Substitutions in a minibinder against a Spiruromorpha fatty-acid binding domain protein

The starting design was a 67-residue minibinder that laid a short strand and three helices against its target, a Spiruromorpha protein containing a cytosolic fatty-acid binding protein domain. All structures and binding effects described here were model predictions, and experiments might show otherwise.

Target sequence: MKLNFSWLSSLLLLTLPYVLPTNFKKLPSVFFGKYTLKKSINLDEYLTARGYKWFTRRLILIASVTKIIREAASGLPSRYDMETLTWKKNVLYTDFTLGTSFLSSHLEDGLFNVTIDICEDGTVMTENVIRLENPEDNEMFRYTREDDYLIMRTTWKGVNAAGFYRKVCSYDRNNYAEFC

Starting design: QEIDYDYDSPLVQKLKSLIAENPDDLSDIIDFDGDPDDEPDSSPLSGAIAKLRNRMISLLREIERER

Predicted complex (target, then binder):
């Protein structure tokens, strides 16, 4: 009996989709960077609609917020890291792929199912945040790049809010300022 | 409403320092998250915590006036 080479080739072909990563979306490199919140629109109104009280809103409205988006420190292809750094709490998404959900903390207490994705034309990065214990608490943040800004937009209970994060230009060791 | 953020503001830095110096008291202040414009002359918070809260409210109002 020959267990012939063509049968083994056919078995290899049947397993090929399970070995190779398929359809890994790429995050356009224009989104990579470190960004600091410089302007907001309707953030107080948005926080009111989220149920935050006066004092907590005042503190949030003075807090620094930094967002970092980069290729994953792991070096794995089509994997990304995203950080949101505040004076009270940091949220780190590590080693994620676009379009697949993962569990994470977020700025509010609780556990969330998070999906980061990119729109068809590559101009809008989305962050979908769903509270695990209450999936009706389901929020979509939409990110665009305009000039040196990363602009985050969301809508909650009719309130349209935006955050304008300016790209931080790091000091270059070659002694000239790099504009990002 | 638009808000422009100036993290180098001396008032913002003073408020951040005040919070950093009193980290345990902040949770009590947050739990008593009432609008200061509607409060009576006396506060239900302890004297030291109420004093800290009043200092924070004063700084927050000054920051809003600069914005």
């Amino acid at each position: 009996m020959k267990l012939n080479f063509s049968w083994l080739s056919s078995l290899l072909l049947l397993t090929l989709p399970y070995v190779l990563p398929t359809n890994f979306k790429k995050l356009p490199s224009v989104f990579f960077g470190k960004y600091t919140l410089k302007k907001s629109i309707n953030l107080d109104e948005y926080l009111t609609a989220r149920g935050y009280k006066w004092f907590t809103r005042r503190l949030i409205l003075i807090a620094s917020v930094t967002k970092i988006i980069r290729e994953a420190a792991s070096g794995l292809p089509s994997r990304y890291d995203m950080e949101t750094l505040t004076w009270k709490k940091n949220v780190l998404y590590t080693d994620f792929t676009l379009g697949t959900s993962f569990l994470s903390s977020h700025l509010e207490d609780g556990l969330f199912n998070v999906t980061i994705d990119i729109c068809e034309d590559g101009t809008v990065m989305t962050e979908n945040v769903i509270r695990l214990e209450n999936p009706e608490d389901n929020e979509m943040f939409r990110y665009t790049r305009e000039d040196d800004y990363l602009i985050m937009r969301t809508t909650w209970k009719g309130v349209n809010a935006a955050g304008f994060y300016r790209k931080v230009c790091s000091y270059d060791r070659n002694n000239y300022a790099e504009f990002c | 409403q638009e808000i422009d953020y100036d993290y180098d503001s001396p008032l913002v830095q003073k408020l951040k320092s005040l919070i950093a110096e009193n980290p345990d008291d902040l949770s009590d202040i947050i739990d008593f998250d009432g609008d200061p414009d509607d409060e009576p002359d006396s506060s239900p918070l302890s004297g030291a915590i109420a004093k800290l809260r009043n200092r924070m409210i004063s700084l927050l109002r000054e920051i809003e006036r600069e914005r």

The binder's N-terminal segment ran alongside target residues Thr36 to Asn42, pairing with their backbone. Its helices covered the target helix bearing Trp54, Phe55, Leu59 and Ile62. Binder Asp33 hydrogen-bonded to the start of that helix, and binder Glu64 formed a salt bridge with target Arg58. Each variant was made from, and compared with, the best design so far, called the incumbent.

The first variant, with I30P, D33V, G34A and L60E, was a much poorer predicted binder and could not be placed reliably on the target. Valine could not reproduce the side-chain hydrogen bonds of Asp33 to target Trp54, Phe55 and Thr56, and glutamate put a charge where Leu60 had met target Phe55 and Ile62. Either could have contributed.

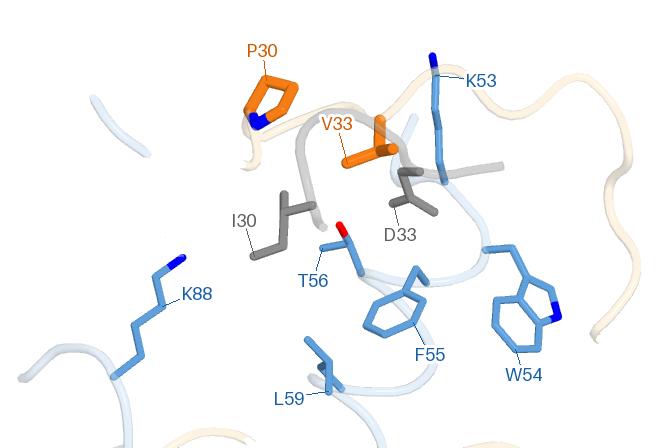
D33V and I30P, laid onto the earlier pose near target Lys53 to Thr56 and Leu59, with old side chains gray, new ones orange and target residues blue. Throughout, dashed lines are the polar contacts of just the one model drawn; the description keeps to bonds found in a majority of the models.

With K16R, I19L, M56N and I57L, predicted binding was greatly reduced. Arg16 reached the backbone of target Ile62 and Ala63, and residue 19 moved from target Trp87 to Leu59. However, Asn56 only grazed target Phe55, which methionine had covered, and the pose shifted, breaking binder Gln1's hydrogen bonds to target Asn42. These losses may have outweighed the gains.

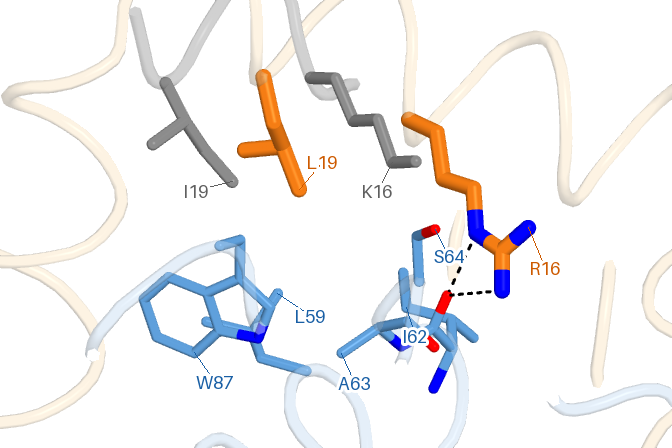
K16R and I19L beside target Leu59, Ile62, Ala63, Ser64 and Trp87.

M56K with I57V gave a far poorer predicted binder, with no dependable placement. In the binder's third helix, both original residues had rested against target Phe55, and Ile57 also against Trp54. A charge and a shorter side chain probably suited this aromatic patch badly.

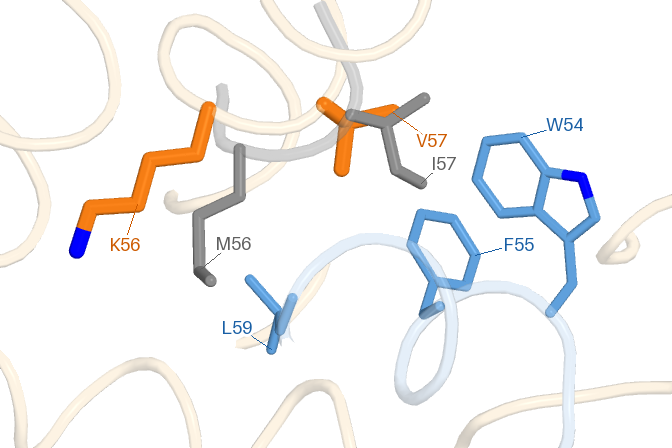
I57V and M56K near target Trp54, Phe55 and Leu59.

Predicted binding was reduced by E2D, R53A and M56I. Ile56 kept contact with target Phe55, while Ala53 gave up only a marginal one. Asp2 left target Lys39 to hydrogen-bond with the backbone from Asn42 to Asp44. Binder Gln1 and Tyr5 lost their backbone pairing, suggesting that the strand had been disturbed.

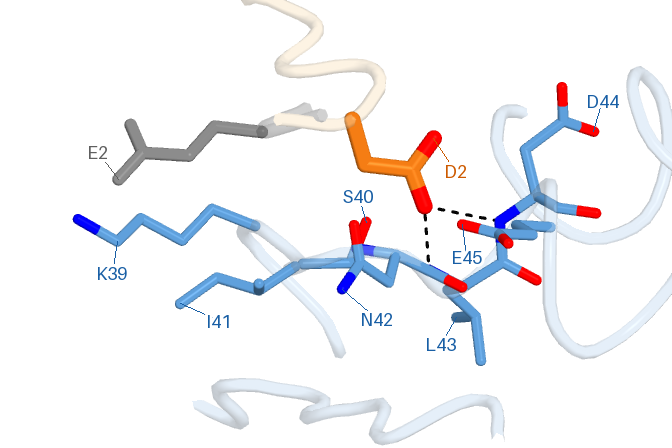
E2D alongside target residues Lys39 to Glu45.

The combination of I3Y, L15V and G34F was a better predicted binder. Tyr3 kept isoleucine's backbone pairing with target Ser40 and its contact with Leu61, and added a hydrogen bond to Arg58. Phe34 met target Phe55, whereas glycine had only brushed Trp54, and Val15 stayed against Ile62. The pose shifted, bringing binder Ile19 onto target Leu59 and Ile30 onto Phe55, although Tyr5 lost its pairing with target Lys38. Fuller coverage of the hydrophobic helix may explain the gain. This variant became the incumbent.

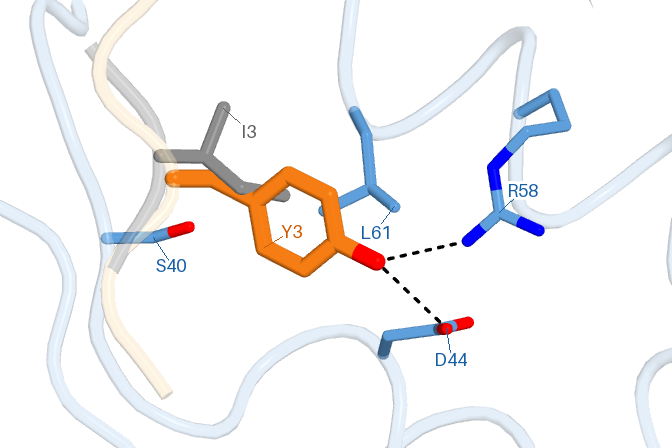
I3Y near target Ser40, Asp44, Arg58 and Leu61.

Y3M, P23L and E64Q together sharply reduced predicted binding. Met3 lay against target Lys39, without tyrosine's bonds to Ser40 and Arg58. Neutral Gln64 hydrogen-bonded to target Trp54 but could not keep the salt bridge to Arg58. Leu23's closer contact with target Trp87 apparently did not compensate.

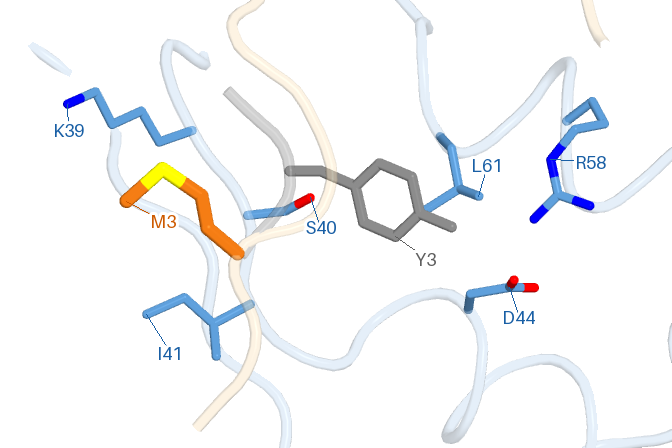
Y3M near target Lys39, Ser40, Arg58 and Leu61.

A variant carrying E2L, Y3K, Y5F and R53K was a much poorer predicted binder. Phe5 matched tyrosine's contacts with target Leu61 and Ile62, and positions 2 and 53 had little contact to lose. Lys3, however, scarcely reached target Ser40 and lost both Leu61 and Arg58, whose like charge may have repelled it.

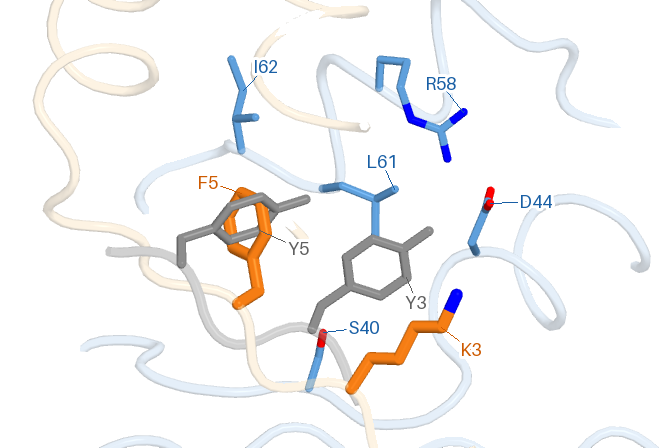
Y3K and Y5F near target Ser40, Arg58, Leu61 and Ile62.

After Y7H and M56L, predicted binding fell steeply. His7 engaged target Leu37, Lys38 and Ile62 more closely than tyrosine had and bonded to the Leu61 backbone, while Leu56 kept Phe55. Binder Ile30 left target Phe55 and Lys88, and binder Asp4 approached the like-charged target Glu45, but the contacts did not clearly account for so large a fall.

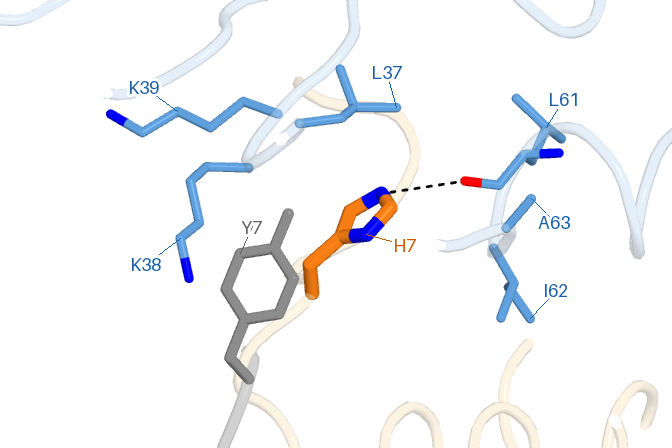
Y7H near target Leu37, Lys38, Leu61 and Ile62, with the old binder laid onto the new pose.

Y7N, F34E and L60M yielded a poorer predicted binder. Met60 retained leucine's contacts with target Trp54, Phe55 and Arg58 and added Leu59, but neither Asn7 nor Glu34 held any lasting contact. Since Tyr7 had been only loosely engaged, the loss of Phe34 from target Phe55 seemed the likelier cause.

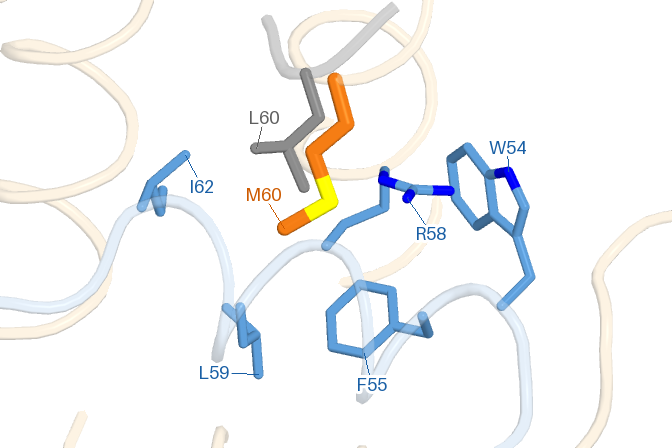
L60M among target Trp54, Phe55, Arg58, Leu59 and Ile62.

Predicted binding was greatly reduced with L26R, P36I and E64K, and no reliable complex emerged. Leu26 had rested against target Trp87 and Pro36 against Trp54. Arg26 introduced charge at a hydrophobic contact, while Lys64 reversed the charge facing target Arg58, so several explanations were plausible.

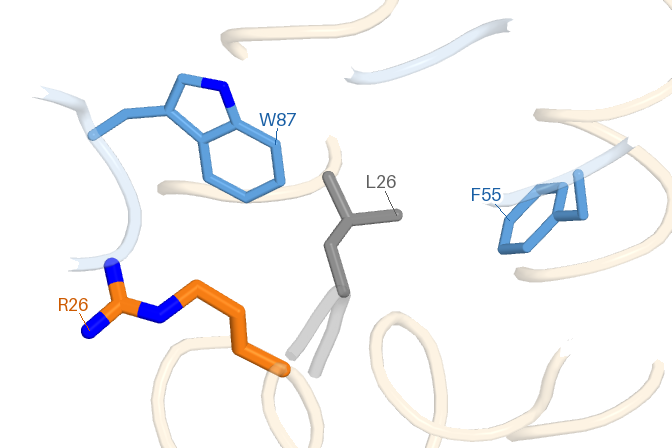
L26R near target Phe55 and Trp87.

The set K16Y, P36L, I57L and L60I made a far poorer predicted binder. Tyr16 gained hydrogen bonds to the backbone of target Ile62 and Ser64, and Leu57 added Trp54 to its Phe55 contact. Yet Ile60 lost both aromatics, keeping only Arg58, and Leu36 merely skimmed Trp54. Binder Ile30 and Arg61 also withdrew from these rings, suggesting a looser fit around them.

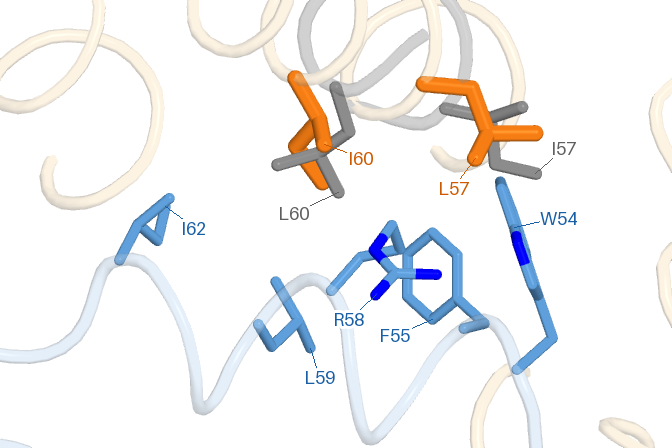
L60I and I57L near target Trp54, Phe55 and Arg58.

I29T, D33L, P36D and E64G markedly reduced predicted binding and left the placement unresolved. The substitutions removed Asp33's hydrogen-bonding side chain from target Thr56 and Glu64's charge from Arg58. They also put polar groups where Ile29 had met target Phe55 and Pro36 had met Trp54. Their effects could not be separated.

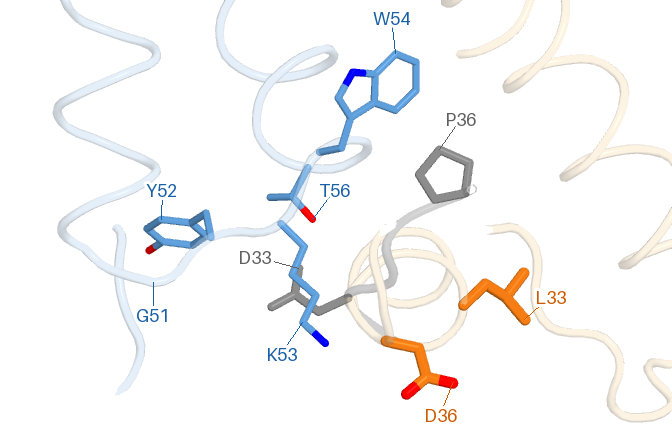
D33L and P36D, laid onto the earlier pose near target Lys53, Trp54 and Thr56.

Combining K16R, R53D, I57F and R61Q produced a much poorer predicted binder. Arg16 bonded to the backbone of target Leu37 and Ile62 but sat near the like-charged Lys38. Phe57 traded target Phe55 for Trp54, Gln61 lost Trp54, and Asp53 made no stable contact. Binder Ile30 also left Phe55, so repulsion and thinner aromatic coverage may both have mattered.

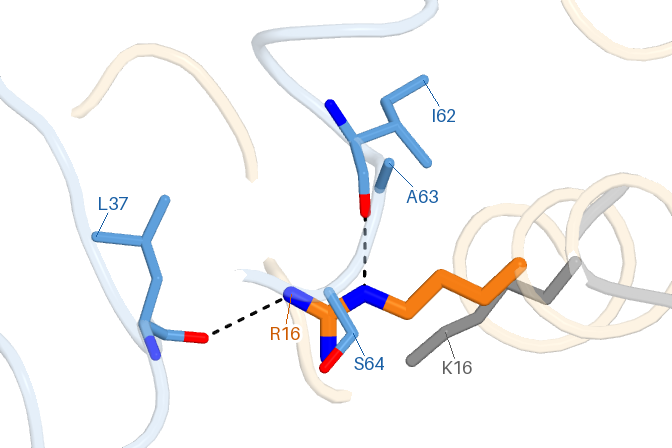
K16R near target Leu37, Ile62, Ala63 and Ser64.

With Q1H, Y5N, L26V and R61K added to the incumbent, predicted binding was improved. Whereas Tyr5 had leaned on target Leu61 and Ile62, the smaller Asn5 paired with the Lys38 backbone and hydrogen-bonded to Ser40 and the Leu61 backbone. His1 kept the bonds to target Asn42 and added one to Glu45, while Val26 and Lys61 preserved contact with Trp87 and Trp54, respectively. A better-seated strand was a plausible explanation, and all four substitutions were carried forward.

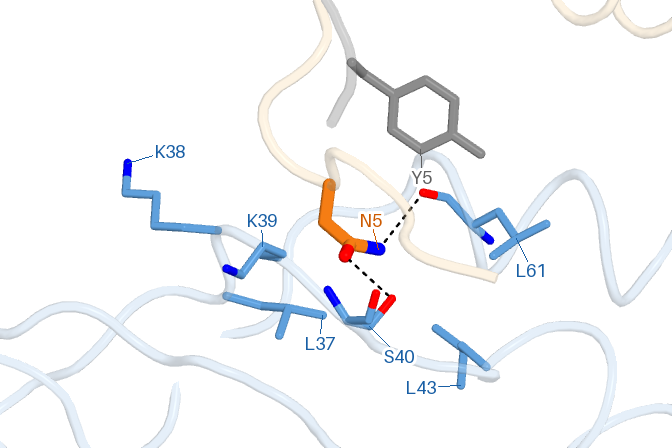
Y5N near target Leu37 to Ser40 and Leu61, with the old binder laid onto the new pose.

D4I with K16M gave a better predicted binder. Ile4 lay against target Lys39, where aspartate had only grazed Lys38. Met16 nestled against target Ile62, Ala63 and Trp87, a nonpolar surface that probably suited it better than it had the weakly engaged lysine. Binder Tyr7 regained target Thr36 and its bond to the Leu37 backbone, although His1 lost target Glu45 and Glu2 lost a salt bridge to Lys39. Both substitutions were kept.

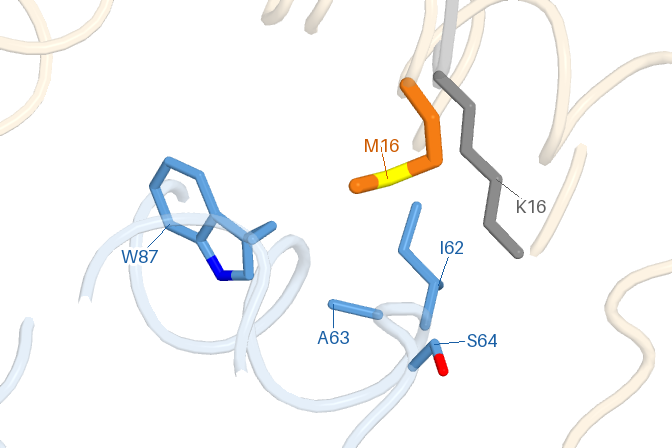
K16M beside target Ile62, Ala63, Ser64 and Trp87.

That variant was the best overall, a far better predicted binder than the starting design, with a confidently modelled interface. It carried Q1H, I3Y, D4I, Y5N, L15V, K16M, L26V, G34F and R61K. None was tested alone, and Val26 and Phe34 were no longer among the main contacts.

Final design: HEYINDYDSPLVQKVMSLIAENPDDVSDIIDFDFDPDDEPDSSPLSGAIAKLRNRMISLLKEIERER

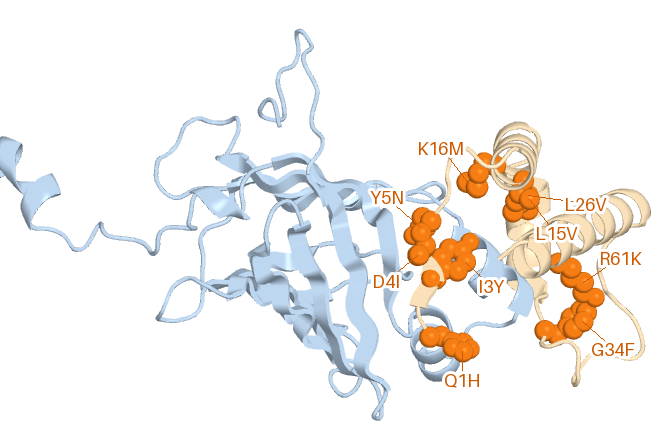
The final complex, with the target pale blue, the binder pale orange and side chains that differ from the start as orange spheres.

Taken together, the predictions favored a binder that paired with the target backbone at Lys38, Ser40 and Asn42 while covering the neighboring helix. Along that segment, the preferred binder residues were tyrosine at 3 against target Leu61 and Ile62, isoleucine at 4, a small hydrogen-bonding asparagine at 5 and tyrosine at 7. Target Leu59, Ile62 and Trp87 were best met by nonpolar residues at binder positions 15, 16, 19 and 30. The Trp54 and Phe55 rings were covered by binder Ile29, Ile30, Pro36, Met56, Ile57 and Leu60, with Asp33 bonding to the start of the target helix and Glu64 opposing target Arg58.

The predictions disfavored variants that replaced Asp33 or Glu64, put lysine or methionine at 3, put arginine or tyrosine at 16, or added charge to the hydrophobic contacts. Even conservative changes at 56, 57 and 60 appeared only in poorer predicted binders, though always alongside other substitutions. Extra hydrogen bonds did not rescue variants that loosened the fit around target Trp54 and Phe55.